# Point mutations in a minibinder against a bacterial SRPBCC family protein

The target was a bacterial SRPBCC family protein.

Target sequence: MTINVNVDLGYEFEVKAGIKEVFDVLSDIPVAASHYPKVDKLVDLGKDTFRWEFEKIGIAQFHLQTIFACKYASNRAKGTINWTPVKGEGNGLIEGGWKLTDKKKSTKIVLSLTGELTLPVPGLLKMVITPLVKSEFEKMTDQWVANLSKRFGGEV

Starting binder sequence: NNPLAFLTDYASRGANGETSGGETPSERVESAIRMLDLLARSLTDVIQAEEAAGNEEHAELVEFFREMLAHVPAVRVELLRLLREARERDAAQ

Computed backbone of the complex, before any changes:
């Protein structure tokens, strides 16, 4: 028995650091990921592909762990770092990207994340589990943005 | 047997400094409190909907949801205690 949970997050923020510094950090996937909370392991699968393995959490009698792999593509000229899901590397299919815009004395950053998590719980629990999972991913991604903003000299 | 113990375990690990990715101890406990509050609202809504529908086939599951909901106040008290400890740990950093 499984349920599917959809994730759709978007962020727009501006940091004091210049676009070269921001791009260098965000395109270095292990460095960028080190600012995301509750990640047990980031596994380099080669060919610009990384698997995220999150902390395991027990909810009542159910034990849940989020695992997904993404293939990354960076383009300095466009100011983009994008990822697409890799099937068969866990219970999540996550896509998204960073879009950077040079503001001379600062950098505008747009983050987009969408995807689907498959969780091994009975369907009746979907109504209870879905808001928890969505809220948790939102808060973790909020923290990622906050940590990166701090690394980039603070938000403007 | 507290079916919400996973929240206090989760928060307790954070209050003791078992965090990652720049998450502070207090941020981890705050996350647990938000999860508890969201869970309480979701349980209340589901129980109310099932009672209105009269779904006798779901009665056992609804009773489990009521048991979870009944533990919310005590768990909230414990999480607030852990939050105080986590804020003290934050300040010591």
């Amino acid at each position: 028995m499984t349920i599917n949970v959809n994730v759709d997050l978007g962020y727009e923020f501006e940091v004091k650091a210049g676009i070269k510094e921001v791009f260098d950090v965000l395109s270095d996937i292990p460095v960028a990921a080190s600012h995301y909370p509750k990640v047990d392991k980031l596994v380099d699968l080669g060919k610009d592909t990384f698997r995220w393995e999150f902390e395991k959490i027990g909810i009542a009698q159910f034990h849940l762990q989020t695992i997904f792999a993404c293939k990354y593509a960076s383009n300095r000229a466009k100011g983009t770092i994008n990822w697409t899901p890799v099937k068969g590397e866990g219970n999540g299919l996550i896509e998204g990207g960073w879009k950077l815009t040079d503001k001379k004395k600062s950098t505008k950053i747009v983050l987009s994340l969408t995807g689907e998590l498959t969780l091994p719980v009975p369907g009746l629990l979907k109504m209870v589990i879905t808001p928890l999972v969505k809220s948790e991913f939102e808060k973790m991604t909020d923290q990622w943005v906050a940590n990166l903003s701090k690394r980039f000299g603070g938000e403007v | 047997n507290n079916p919400l113990a996973f929240l206090t375990d989760y928060a307790s690990r954070g209050a003791n400094g078992e965090t990652s990715g720049g998450e502070t101890p207090s941020e981890r406990v705050e996350s647990a409190i938000r999860m508890l509050d969201l869970l309480a609202r979701s349980l209340t809504d589901v129980i109310q909907a099932e009672e209105a529908a009269g779904n006798e086939e779901h009665a056992e599951l609804v009773e489990f949801f009521r048991e979870m909901l009944a533990h919310v106040p005590a768990v909230r008290v414990e999480l607030l205690r852990l939050l105080r400890e986590a804020r003290e740990r934050d300040a010591a950093q």

All structures and binding outcomes described here were predicted by a model, not measured.

## 1. R28W

The R28W mutation was computed to be unfavorable, so the starting design remained the baseline. Arg28, in the binder's second helix, had formed a salt bridge with the target's Glu55. Tryptophan has no charge to offer that carboxylate, which may explain the result, although the model could not place this variant reliably.

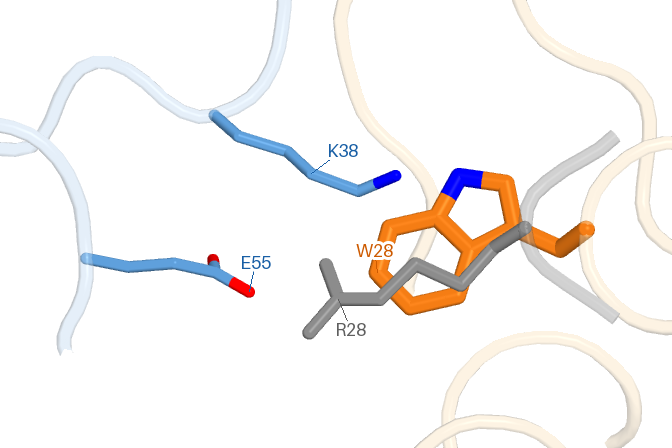
R28W beside target Lys38 and Glu55, with the old side chain in gray, the new one in orange and target residues in blue. Throughout, dashed lines are the polar contacts of just the one model drawn; the discussion ignores those that don't recur across predictions.

## 2. Y10N

Y10N, in the binder's first helix, underperformed in silico and was dropped. Tyr10 had rested against the target's Lys38 and hydrogen-bonded to it. Asparagine can also form hydrogen bonds, but probably lacked the reach and flat surface of the ring. No dependable binding geometry emerged to confirm this.

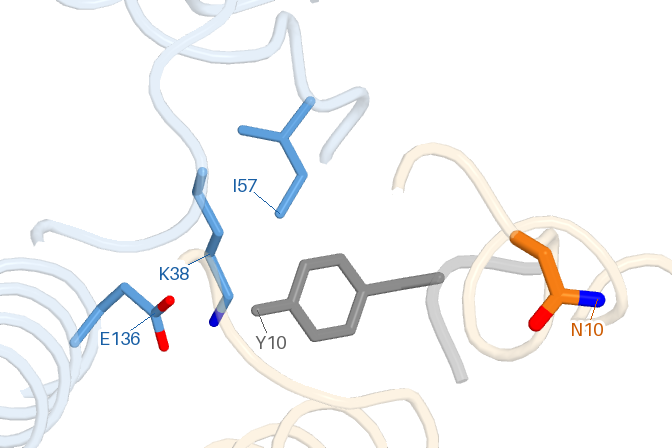
Y10N overlaid on the baseline's pose, with target Lys38, Ile57 and Glu136.

## 3. F6W

With F6W, the modelled interface improved greatly, and this variant became the baseline. Phe6, in the binder's first helix, had lain against Gly58 and Ile59 of a target strand. Tryptophan kept both and extended to Ile57 and Ala60. The larger ring likely covered the strand more fully, outweighing a lost contact between binder Leu38 and target Leu132.

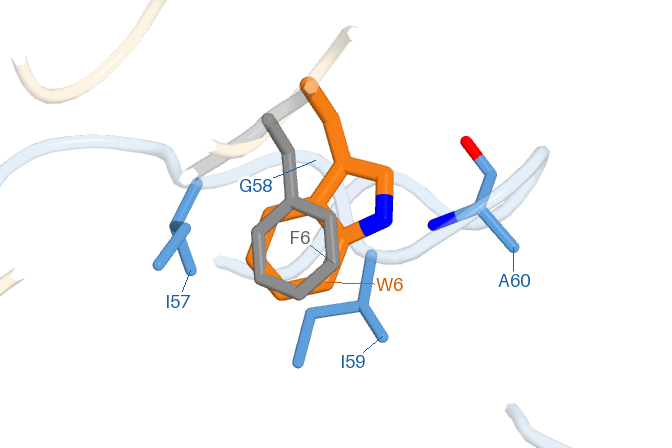
F6W with target Ile57, Gly58, Ile59 and Ala60.

## 4. S42F

S42F was expected to hurt badly and was not kept. Ser42, in the binder's second helix, had only grazed the target's Met127, Val128 and Pro131. Such nonpolar neighbors might seem to invite a phenylalanine, yet the variant had no trustworthy bound arrangement. Perhaps the helices sat too close together to admit a ring.

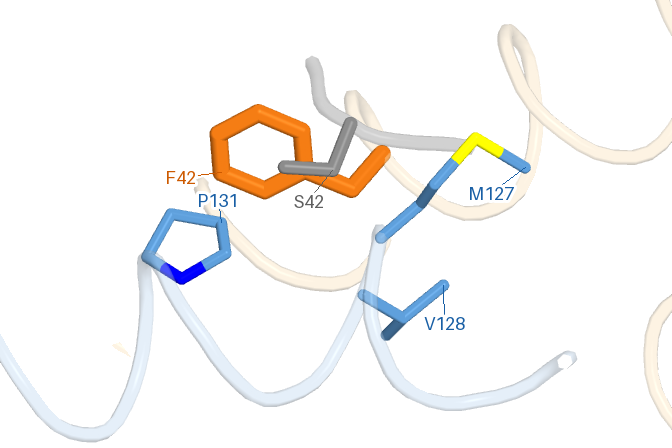
S42F with target Met127, Val128 and Pro131.

## 5. R34W

The modelled interface deteriorated sharply with R34W, leaving the baseline unchanged. There, Arg34 of the binder's second helix formed a salt bridge with target Glu136 and leaned on Lys139. Tryptophan touched target Ser135 and Lys139 but gave up the charge pair, and the bridge from binder Glu23 to target Lys38 also disappeared. Gains elsewhere, including a backbone hydrogen bond between binder Pro3 and target Ala60, apparently could not compensate.

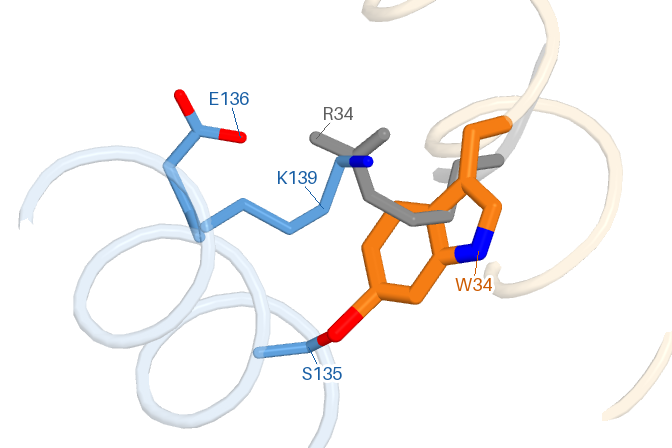
R34W with target Ser135, Glu136 and Lys139.

## 6. M35R

M35R was computed to be strongly unfavorable and was discarded. Met35, in the binder's second helix, had nestled against the target's Ile57 and Leu132. Burying a charge between such hydrophobic side chains is usually costly. That is a plausible cause here, though the predicted complex was too uncertain to show where arginine went.

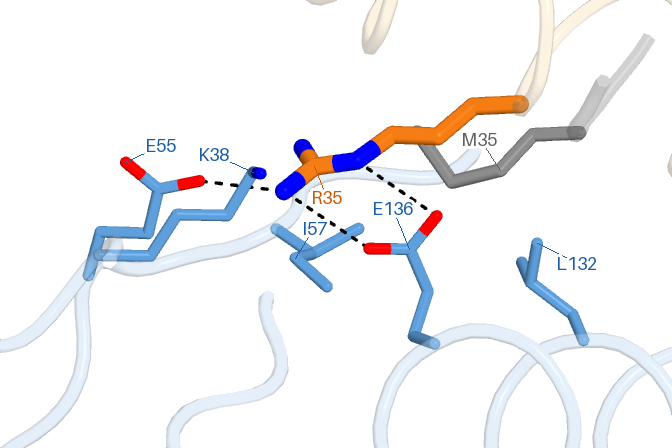
M35R with target Lys38, Glu55, Ile57, Leu132 and Glu136.

## 7. P3M

P3M underperformed by a wide margin in silico, so the baseline stood. Pro3, in a loop near the binder's N-terminus, had made only glancing contact with target Ala60, and the methionine variant could not be positioned with confidence. The contacts did not explain so large an effect.

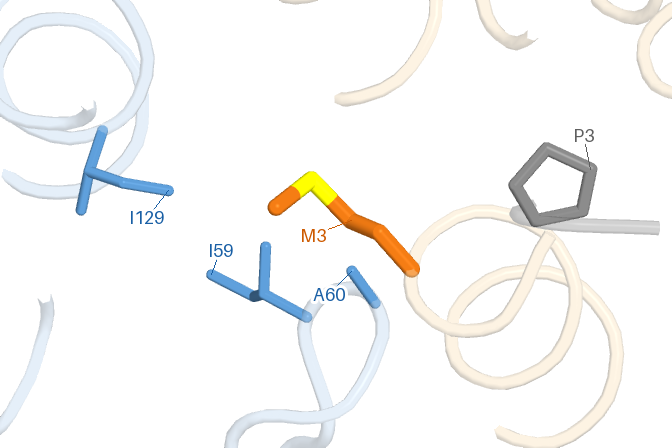
P3M overlaid on the baseline's pose, with target Ile59, Ala60 and Ile129.

## 8. P3T

P3T was computed to be roughly neutral and was not adopted. Threonine brushed target Ala60 much as proline had. Binder Leu38 regained target Leu132, while binder Tyr10 and Phe65 lost touch with target Ile57 and Val128, respectively. Proline itself therefore seemed dispensable, with a compact replacement tolerated where the longer methionine was not.

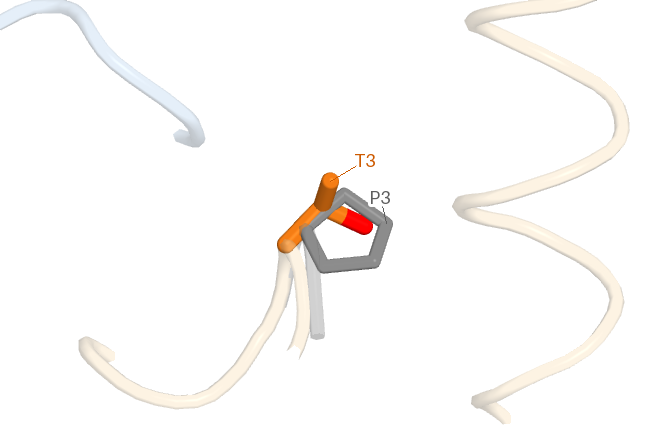
P3T, with no target residue near enough to be drawn.

## 9. R28N

R28N made the modelled interface deteriorate severely, and arginine stayed. In the baseline, binder Arg28 paired with target Glu55 and lay against Lys38 despite their like charges. Asparagine would remove that repulsion, but the salt bridge too, and the variant found no reliable placement. Since both a bulky and a small neutral residue had fared worse, the pairing with Glu55 probably mattered.

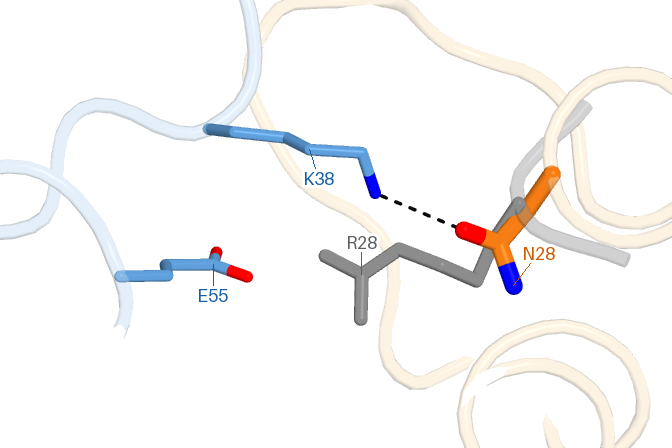
R28N with target Lys38 and Glu55.

## 10. L38P

L38P was expected to hurt a great deal and was set aside. Binder Leu38 had only skimmed the target's Pro131, Leu132 and Ser135, so little direct contact was at stake. The likelier problem was the backbone: proline lacks an amide hydrogen and could have distorted the second helix. The model gave no credible complex to inspect.

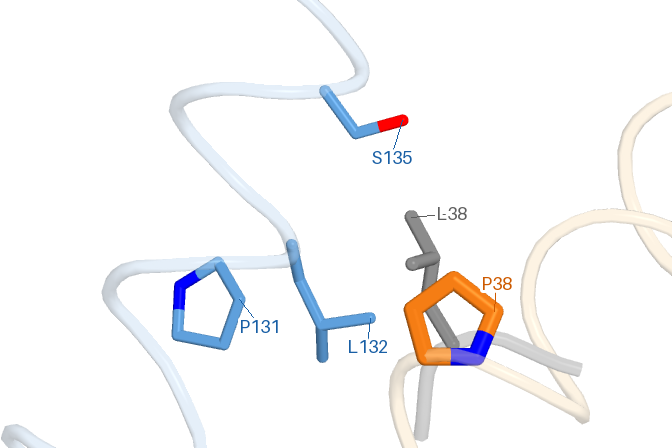
L38P with target Pro131, Leu132 and Ser135.

## 11. E23D

E23D came out as highly unfavorable in the computation and was not carried forward. From a binder loop, Glu23 had lain along target Lys38 and formed a salt bridge with it, while also sitting near the negative Glu55. Aspartate touched target Pro37 instead, and the backbone hydrogen bond to target Asn147 shifted from binder Gly21 to Gly22. Keeping the charge was evidently insufficient, perhaps because a side chain one methylene shorter could not reach the lysine.

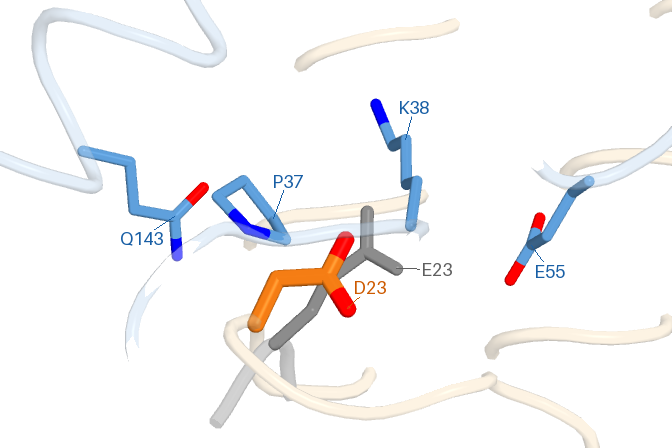
E23D with target Pro37, Lys38, Glu55 and Gln143.

## 12. R34E

The R34E variant underperformed the baseline in silico and was dropped. Reversing the charge exchanged a salt bridge to target Glu136 for one to target Lys139. Binder Leu38 gained contact with target Pro131 and Leu132, but binder Tyr10 lost target Ile57 and binder Met35 lost Leu132. The substitute bridge may be why glutamate cost less than tryptophan had.

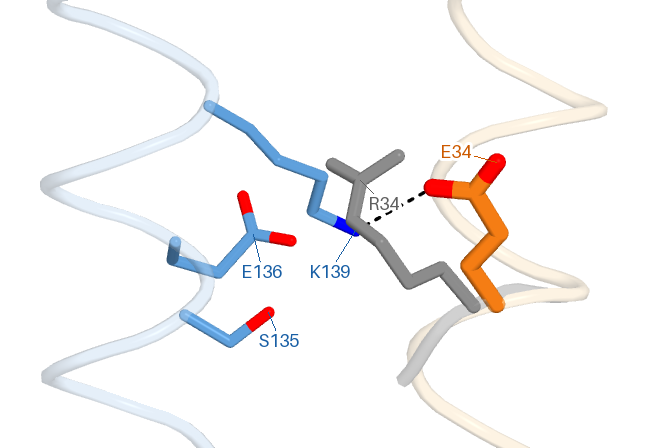
R34E with target Ser135, Glu136 and Lys139.

## 13. R34Y

With R34Y, the modelled interface deteriorated markedly, and the baseline held. Tyrosine still leaned on target Lys139 but formed no salt bridge, and binder Tyr10 and Met35 lost the same contacts as in R34E. Across these substitutions, position 34 appeared to need a charge pair more than aromatic surface, preferably with target Glu136.

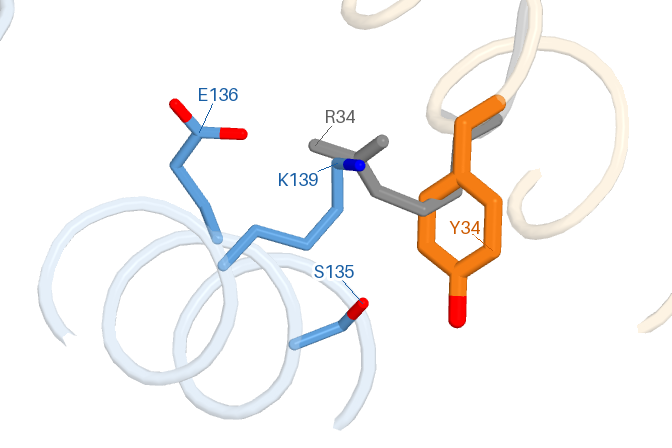
R34Y with target Ser135, Glu136 and Lys139.

## 14. L61E

L61E was expected to help, and it joined F6W in the baseline. Leu61, in the binder's third helix, had rested on target Leu124. Glutamate preserved that contact and added a hydrogen bond to the Leu124 backbone. Leu124 lies at the start of a helix, where free amide groups often welcome a carboxylate, which may explain the gain.

Elsewhere, binder Trp6 gained a hydrogen bond to the backbone of target Gly58, and binder Leu38 and Val46 met target Leu132 and Val128, respectively. Binder Tyr10 lost its hydrogen bond to target Lys38.

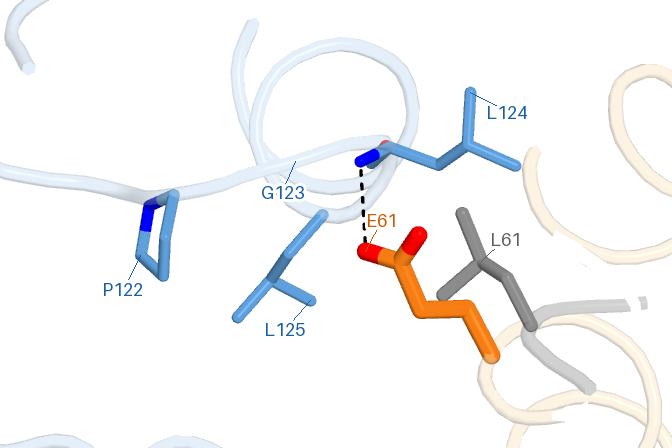
L61E with target Pro122, Gly123, Leu124 and Leu125.

## 15. L38V

L38V outperformed the baseline in silico and was carried forward. Leucine at this second-helix position had engaged only target Leu132, whereas valine fitted against Pro131, Leu132 and Ser135. Binder Pro3 also settled against target Ala60. The shorter, branched side chain may have let the helices meet more snugly, without the backbone disruption expected of proline.

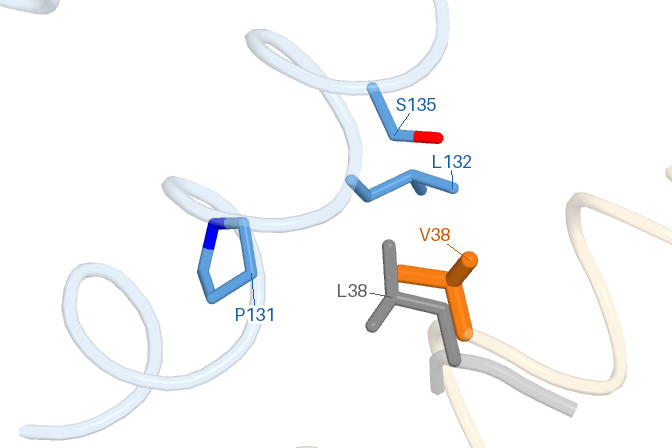
L38V with target Pro131, Leu132 and Ser135.

## 16. S20G

S20G performed about the same in silico, so serine was retained. In a binder loop, Ser20 had hydrogen-bonded to the backbone of target Lys38 and Val39, while glycine made only faint contact with Pro37 and Lys38. Target Lys38 also lost its contact with binder Tyr10 and its salt bridge with binder Glu23, but was no longer close to the like charge of binder Arg28. That relief may have offset some losses, though the contacts did not fully explain the neutral result.

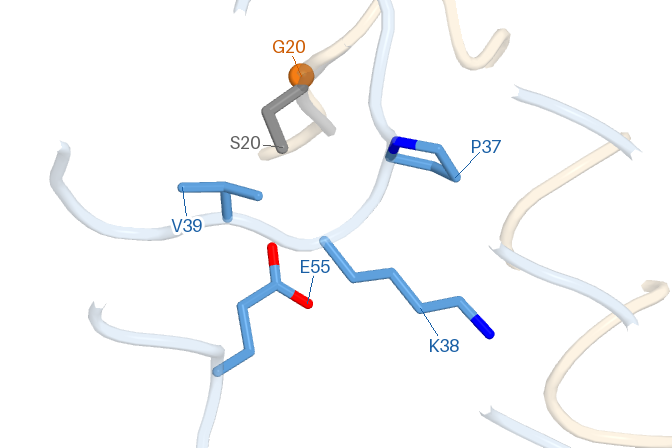
S20G with target Pro37, Lys38, Val39 and Glu55.

## The best design and what the predictions favored

The best design combined F6W, L38V and L61E, and it far outperformed the start in silico.

Final sequence: NNPLAWLTDYASRGANGETSGGETPSERVESAIRMLDVLARSLTDVIQAEEAAGNEEHAEEVEFFREMLAHVPAVRVELLRLLREARERDAAQ

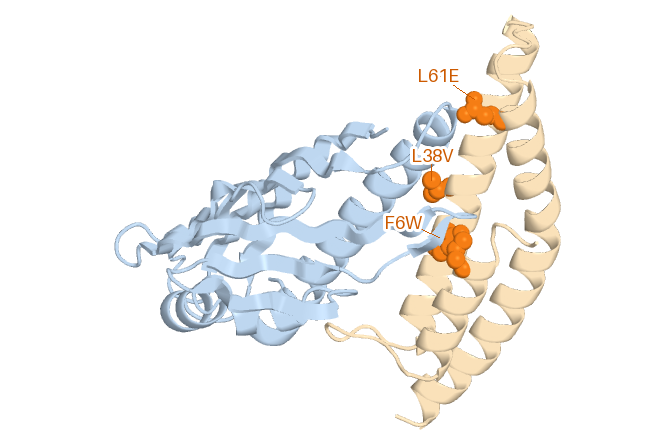
The whole final complex, with the target in pale blue, the binder in pale orange and the side chains changed by F6W, L38V and L61E as orange spheres.

The predictions favored nonpolar side chains sized to their sites. A large ring, binder Trp6, covered the target strand from Ile57 to Ile59. Binder Met35, a compact Val38, Leu43, Val46 and Phe65 lined the target's helical surface from Leu124 to Glu136. Among them, the small binder Ser42 hydrogen-bonded to the backbone of target Met127 and Val128, and binder Glu61 did the same at target Leu124.

At the polar part of the site, the model preferred long charged side chains: binder Glu23 for target Lys38, binder Arg28 for target Glu55, and binder Arg34 for target Glu136. It also preferred tyrosine to asparagine at binder position 10, against target Lys38. Threonine at position 3 and glycine at 20 were tolerated without benefit.

The binder changes predicted to be worth avoiding were shortening Glu23, neutralizing Arg28, making Arg34 aromatic or acidic, and introducing arginine at 35, proline at 38, a bulky ring at 42 or methionine at 3.